# Swapping side chains in a minibinder against a MerR family regulator

The target is a MerR family transcriptional regulator from Bacteroidota, and the sequence used here may be just one domain of the protein. The site is a mostly helical stretch in its second half, interrupted by a short loop and carrying both hydrophobic and charged side chains.

Target sequence: MEKHEYIPLETICHYHSVSDSFIFSLNEIDLIEISVIDERNCIPASQLTDLEKYVRLHRDLEINFEGIDVINHLVQRIQSMQHQMDLLEKRLELYEPKDR

Starting binder, an 81-residue helical miniprotein: GKKLSAKEILEIIDLALDIVKNDPDLREYVKDFFEKLIPGYALLEKAEEEGDKEKYEEAINIITEAAIEFEAEIEAEALAQ

Folding the sequences together gives this model.
């Protein structure tokens, strides 16, 4: 069964004290996905953790949308680098190199 | 300088995000940290577009130094309390 809980934008904006324009701006740069359900703009519940991070960066740290986008890309890039290093370590462990 | 692994940098970024959530008095240090990361990443992208190894190393140093400085500042604040 698909877990596809969706939350209306009005609820999100009220809870986080942000405007709908903030959410649309995040959507415009592809940080948040907006779905239309029953003619209402909604966000998948699975994205709430990411949304909360963006709200903190913008509201609490006063980082603009361009900066949030850069920070998100930097994190994704570093995570990719860590993943590649993990894969390489697993391949070296398969060879079980002798201690030096 | 000092070098940090990708894992260590991610751990420091995660710490910064937790601090924003849990420790309002320390938010200005986190803001300062992220504001230093932004130009470091911009330089990293430029270095890759140009194939410029020197700019790549400079970008990594900027990011690494920002993380080390942030961690030292947070540690100093913990000791002052």
């Amino acid at each position: 069964m698909e877990k596809h809980e969706y939350i209306p934008l009005e609820t999100i904006c009220h809870y986080h004290s942000v405007s709908d324009s903030f959410i649309f701006s995040l959507n415009e740069i592809d940080l948040i996905e907006i779905s239309v359900i029953d003619e209402r703009n909604c966000i998948p519940a699975s994205q709430l953790t990411d949304l909360e991070k963006y709200v903190r960066l913008h509201r609490d740290l006063e980082i603009n949308f361009e900066g949030i986008d850069v920070i998100n890309h930097l994190v994704q890039r570093i995570q990719s680098m860590q993943h590649q290093m993990d894969l390489l370590e697993k391949r070296l462990e398969l060879y079980e190199p002798k201690d030096r | 300088g000092k070098k940090l692994s990708a894992k260590e940098i991610l751990e420091i970024i995660d710490l910064a995000l937790d601090i924003v959530k849990n420790d309002p008095d320390l938010r200005e240090y986190v803001k300062d940290f992220f504001e230093k990361l932004i130009p470091g990443y911009a330089l990293l992208e430029k270095a890759e577009e140009e194939g410029d190894k020197e700019k790549y190393e400079e970008a990594i140093n900027i990011i690494t130094e920002a993380a080390i400085e942030f961690e030292a500042e947070i540690e100093a604040e913990a000791l002052a309390q």

Every structure and every gain, loss or tie described here is a computational estimate, not a measurement. Each variant is made from the best design so far, called the baseline, and compared with it. The first baseline is the starting binder, which the model cannot place on the target with confidence.

## A6→Y + V30→L

Both swaps add bulk, at binder A6 in helix 1 and V30 in helix 2. Neither old residue has a known partner, since the baseline has no reliable position.

The variant is less likely to bind, by the model, and is dropped. Its placement is also uncertain, so there are no contacts to explain the result.

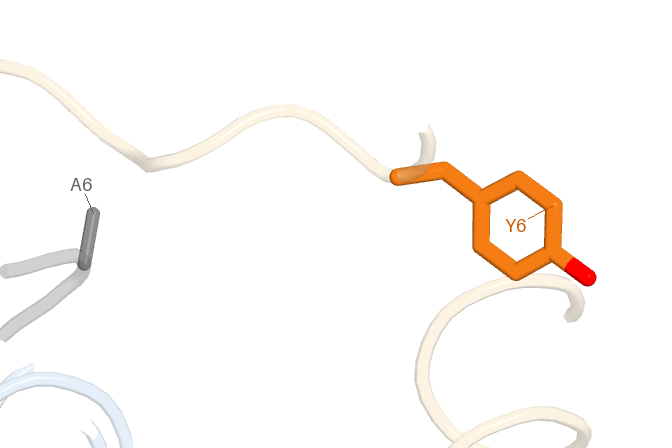
A6→Y with the old binder laid onto the new pose, the old side chain gray and the new one orange; target residues, blue in these close-ups, are too distant to be drawn. Only one of the repeated predictions is pictured each time, with dashes for its possible hydrogen bonds; only those that persist from model to model count as bonds in the text.

## I38→K

Binder I38, in helix 2, has no assignable contacts. This swap replaces its branched hydrocarbon with a flexible, positively charged chain.

The model rates binding as less likely, and I38 stays. The variant finds no dependable position either. Losing hydrophobic surface may be the cost, but no contact shows it.

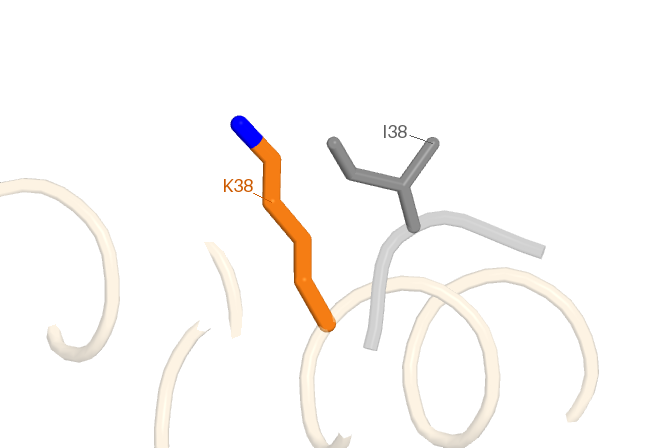
I38→K with the old binder laid onto the new pose and no target residue near enough to draw.

## L17→F + A42→R

Binder L17 in helix 1 becomes aromatic, and A42 in helix 2 becomes long and positive. What the old residues touch is unknown.

Together the swaps make binding less likely in the model, and the baseline holds. With the complex still unresolved, neither can be singled out.

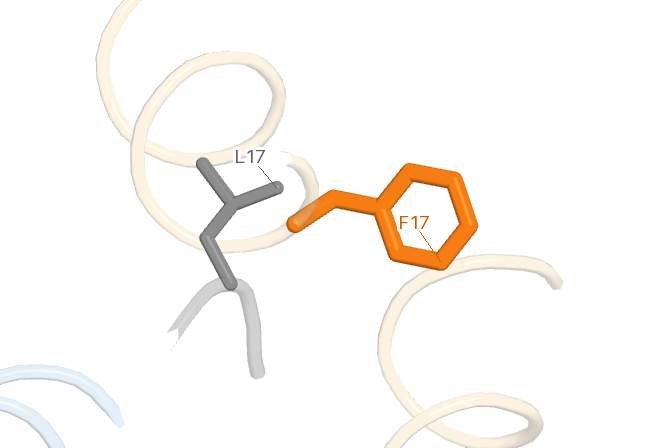
L17→F with the old binder laid onto the new pose; no target residue is within drawing range.

## K21→M + E50→T

This variant removes a positive charge from binder helix 1 and a negative one from helix 2. Neither K21 nor E50 has an established target partner.

By the model, it is less likely to bind, so it is set aside. Its docking is too uncertain to suggest a reason.

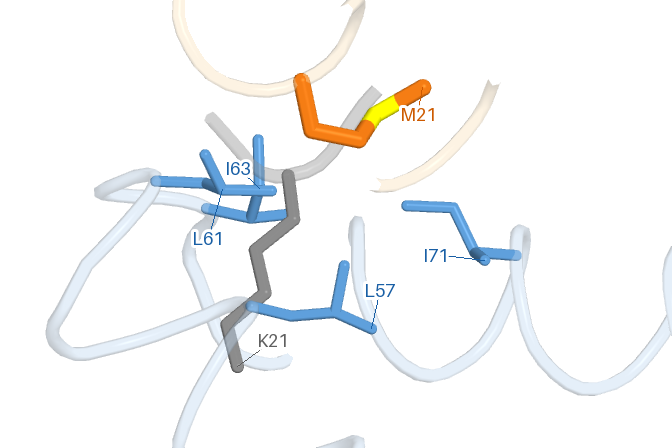
K21→M with the old binder laid onto the new pose, alongside target L57, L61, I63 and I71.

## K31→E + L37→P

Both positions lie in binder helix 2, without known contacts. One swap reverses a charge, and the other puts proline in place of leucine.

Predicted binding becomes less likely, and neither swap is kept. There is no trustworthy interface to inspect. Proline inside a helix disrupts backbone hydrogen bonding, which could contribute, although the charge reversal could too.

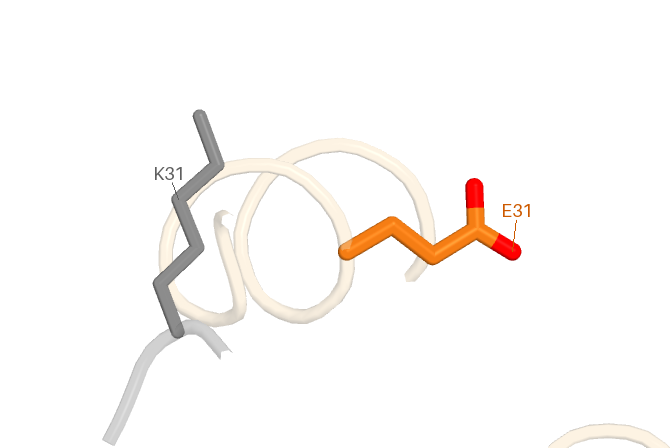
K31→E with the old binder laid onto the new pose, with no target residue close enough to show.

## K21→M + A42→R

Here a positive charge leaves binder helix 1 and another appears in helix 2. The partners of K21 and A42 remain undefined.

This pairing is less likely to bind, by the model, and the starting binder remains the baseline. Again no reliable placement emerges to explain why.

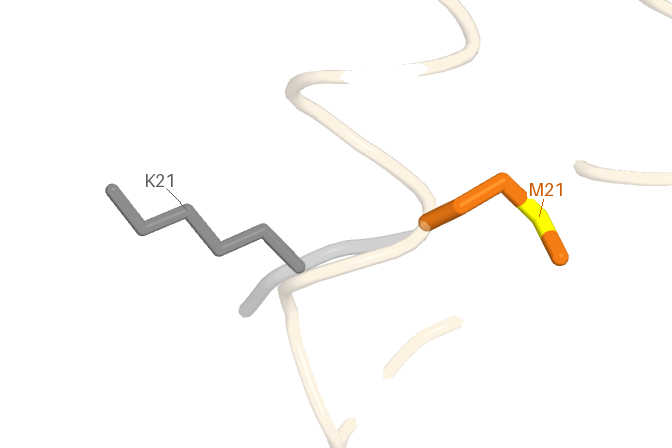
K21→M with the old binder laid onto the new pose and no target residue in range.

## L17→F + A78→K

The aromatic swap in binder helix 1 is now paired with a lysine in helix 3. Neither L17 nor A78 has contacts that can be assigned.

The variant is far more likely to bind, by the model, and becomes the baseline with both swaps. It takes up a defined position, with binder F17 lying against target K53 and L57. Binder K78 makes no consistent contact with the target.

A phenyl ring suits a surface formed by a leucine and the hydrocarbon stem of a lysine, so it is tempting to credit F17. Yet L17→F did not help when paired with A42→R, and neither swap is tested alone. K78 may matter indirectly, and the gain belongs to the pair.

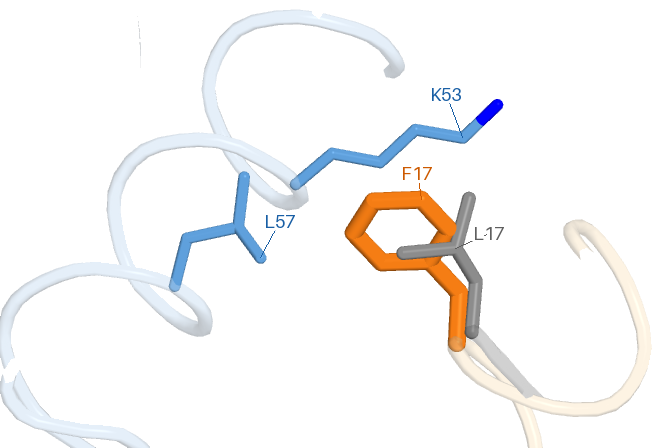
L17→F next to target K53 and L57.

## A6→P

Binder A6, near the start of helix 1, rests against target Q82. Proline replaces its methyl group with a rigid ring.

The model finds this variant more likely to bind, and P6 joins the baseline. The ring keeps the contact with target Q82 and also reaches M81 and M85. It probably helps by offering compact nonpolar surface to those methionines. Location matters too: the first turn of a helix often tolerates proline, because the backbone NH that proline lacks is not needed there for a helical hydrogen bond.

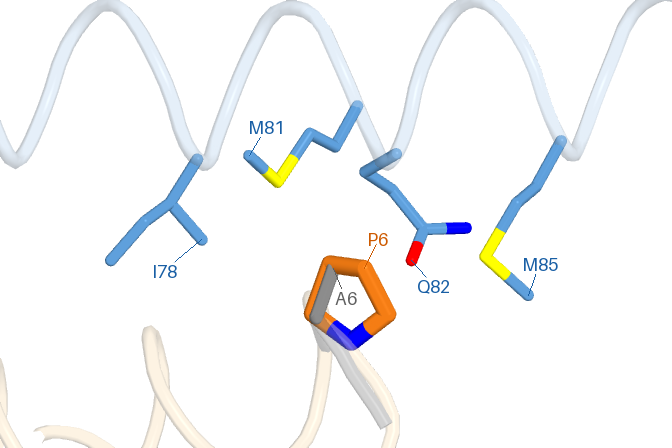
A6→P with target I78, M81, Q82 and M85.

## L10→I + K21→D

In binder helix 1, L10 lies against target I78 and Q79. Binder K21 leans on target R56, bringing two positive charges close together.

With both swaps, binding is far less likely by the model, and the baseline is unchanged. Binder I10 keeps the same partners. Binder D21 forms a salt bridge with target R56 but sits near the negative target D60, and the bridge between binder R27 and D60 disappears.

The aspartate may disturb a wider network of charges, though isoleucine's different shape could also contribute. A new salt bridge has to be judged along with its neighbors.

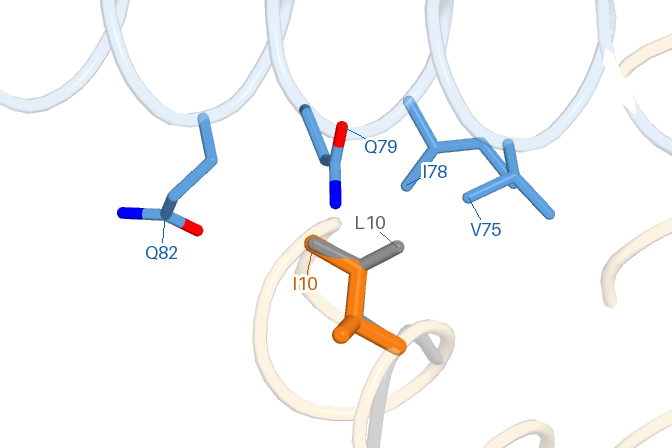
L10→I among target V75, I78, Q79 and Q82.

## R27→H

Binder R27, in helix 2, touches target D60 and L61 and forms a salt bridge with D60, while lying near the like-charged R56.

Histidine here leaves the binder far less likely to bind, by the model, so R27 stays. The variant can no longer be placed reliably. Histidine is shorter and mostly uncharged at neutral pH, so it probably cannot sustain the link to target D60.

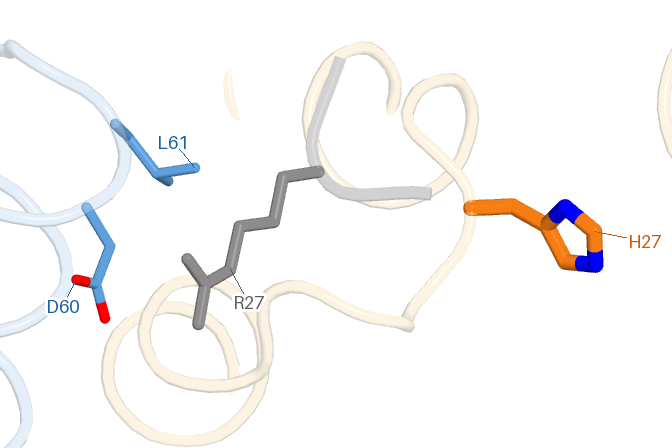
R27→H with the variant laid onto the earlier design's pose, beside target D60 and L61.

## K21→M + L26→Y

Binder K21 contacts target R56 despite their shared charge, while binder L26, in helix 2, has no regular target partner. The swaps neutralize the first position and enlarge the second.

The model judges the variant far less likely to bind, and it is discarded. It has no dependable docking position. Methionine might remove a useful charge, or tyrosine might disturb the binder's own packing, but the contacts do not say which.

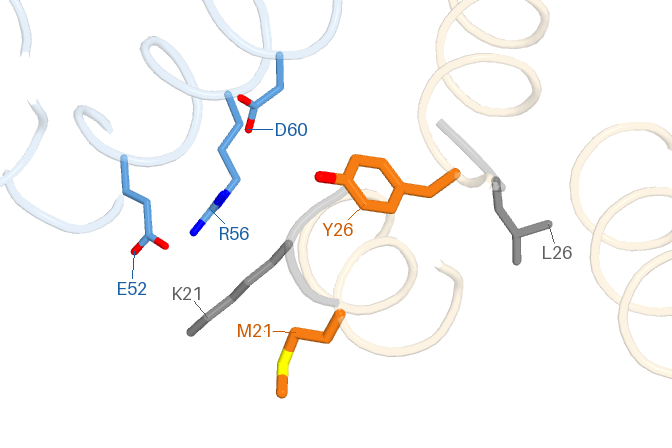
K21→M + L26→Y with the variant laid onto the earlier design's pose, near target E52, R56 and D60.

## V30→A + A42→R

Both swaps are in binder helix 2. V30 sits against target L61, and A42 makes no lasting contact with the target.

This variant is more likely to bind, by the model, and both swaps enter the baseline. Binder A30 only grazes target L61, while binder R42 forms a salt bridge with target E66. Elsewhere, binder I63 gains contact with target L74, and binder K21 no longer holds its charge close to target R56.

The new bridge is a plausible benefit, and the smaller residue at 30 may let the helices settle differently. The two effects are not separated. A42→R also appeared in two unsuccessful variants of the starting binder, so its value may depend on the surrounding sequence.

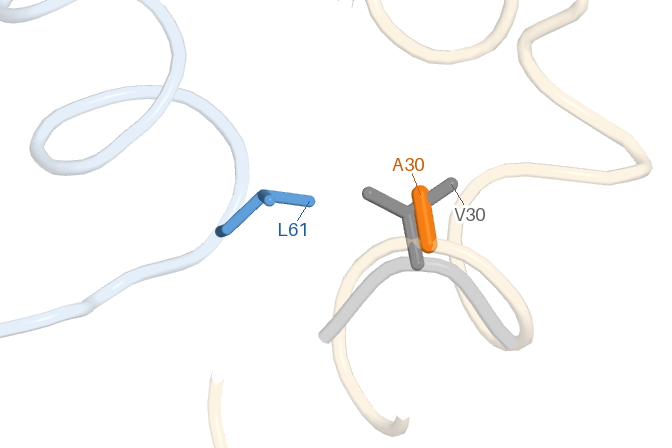
V30→A beside target L61.

## E48→Y

Binder E48, in helix 2, forms a salt bridge with target R77. Tyrosine replaces its carboxylate with a neutral aromatic ring.

Binding becomes far less likely in the model, and E48 is retained. Y48 only brushes target R77, and binder I38 loses contact with target I71. Binder R27 is no longer close to the like-charged target R56, but any relief is evidently insufficient. Aromatic rings can stack with arginine, yet this spot seems to favor an opposite charge.

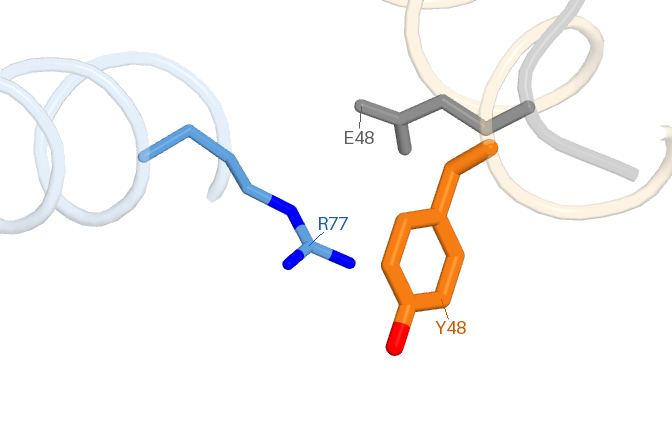
E48→Y next to target R77.

## A30→Q + Y41→W

In binder helix 2, A30 lightly contacts target L61, and Y41 lies across target V70, H73, L74 and R77. Both swaps increase side-chain size.

By the model, the variant is far less likely to bind, and neither swap is carried forward. Its position on the target becomes uncertain. Tryptophan may be too broad for the space tyrosine fills, or glutamine may bring unwelcome bulk and polarity beside target L61.

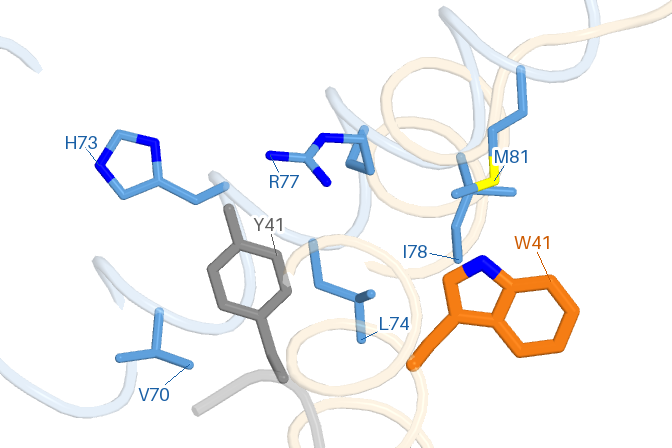
Y41→W with the variant laid onto the earlier design's pose, among target V70, H73, L74, R77, I78 and M81.

## R27→K

Binder R27 rests against target D60 and forms a salt bridge with it, still near target R56. Lysine keeps the positive charge but changes the group that carries it.

The swap makes binding far less likely, by the model, and arginine stays. K27 has no consistent target contact and the binder shifts. Binder P6 loses target M85, binder L10 loses target I78, and binder V20 loses target D60.

Since both histidine and lysine fall short, charge alone seems insufficient. Arginine's reach and its flat guanidinium group, which can donate paired hydrogen bonds to a carboxylate, probably help hold the binder in register.

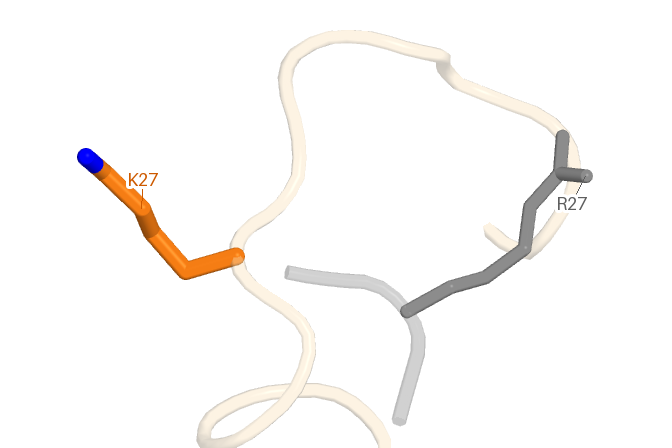
R27→K with the old binder laid onto the new pose; no target residue is near enough to draw.

## F34→Q + I63→Q

Binder F34, in helix 2, nestles among target L57, L61, I63 and I71. The binder's own I63, in helix 3, touches target L74. Both become polar.

The resulting design is far less likely to bind in the model, and the baseline stands. No reliable placement survives. The likely reason is that glutamine amides need hydrogen-bond partners, which these hydrocarbon side chains cannot supply, though each swap's share is unknown.

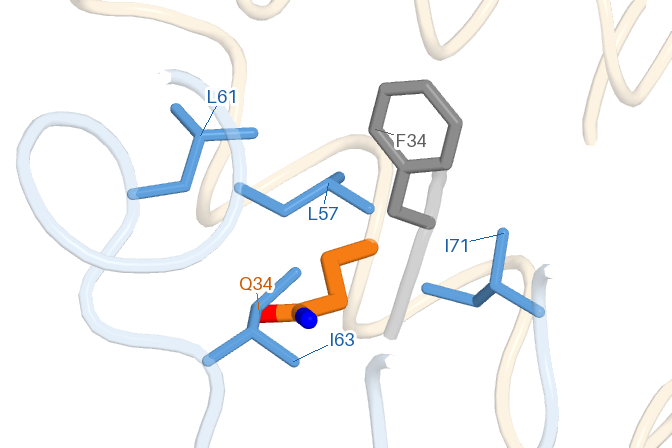
F34→Q with the variant laid onto the earlier design's pose, facing target L57, L61, I63 and I71.

## K7→E + F34→L

Binder K7, in helix 1, donates or accepts a hydrogen bond with target Q82 through its backbone. Binder F34 fills the patch formed by target L57, L61, I63 and I71.

The model rates this variant far less likely to bind, and it is dropped. E7 preserves the backbone bond, but L34 makes only glancing contact with the patch. Binder E35 gains contact with target I63, while binder V20 loses target D60. Leucine probably underfills the space, although the charge reversal at 7 cannot be excluded as a cause.

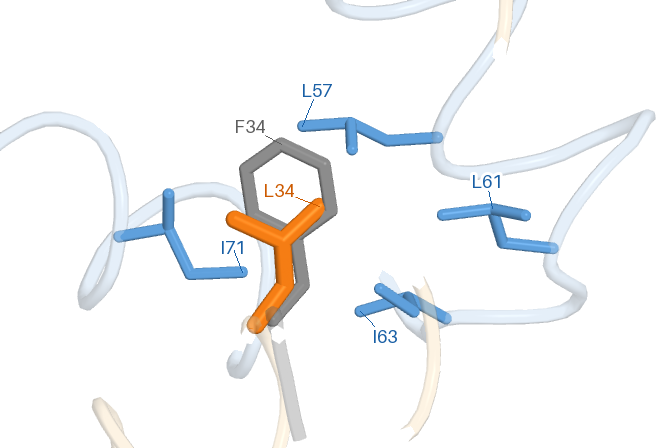
F34→L with target L57, L61, I63 and I71.

## The best design

The best design is the baseline reached with V30→A + A42→R, carrying A6→P + L17→F + V30→A + A42→R + A78→K in all. It is far more likely to bind than the starting binder, by the model, and its predicted interface is confident.

Final binder sequence: GKKLSPKEILEIIDLAFDIVKNDPDLREYAKDFFEKLIPGYRLLEKAEEEGDKEKYEEAINIITEAAIEFEAEIEAEKLAQ

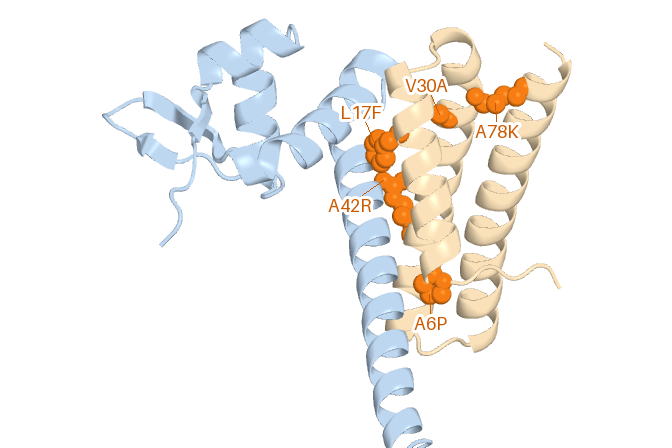
The whole final complex, with the target pale blue, the binder pale orange and the side chains that differ from the start shown as orange spheres.

## What this target wants from a binder

The predictions favor a broad hydrophobic face with well-placed charges around it. Along binder helix 1, a compact P6 meets target M81, Q82 and M85, aliphatic L10 and I13 cover target I78 and V75, and aromatic F17 lies on target K53 and L57. From helix 2, the ring of F34 fills the patch around target L61 and I71, L37 and I38 add nonpolar contact, and Y41 spans target V70 to R77. Binder I63 backs these up at target L74. Most of these roles rest on modelled contacts or paired swaps.

Among the charges, single swaps most clearly support binder arginine 27 opposite target D60 and binder glutamate 48 opposite target R77. The final model also pairs binder R42 with target E66 and binder K21 with target E52, and has binder K31 hydrogen bonding to the backbone of target L61.

The predictions argue against replacing R27, even with lysine, or trading the charge of E48 for a ring. With less certainty, they also discourage making the hydrophobic face polar, shrinking F34, enlarging positions 30 and 41 together, and removing the positive charge at 21.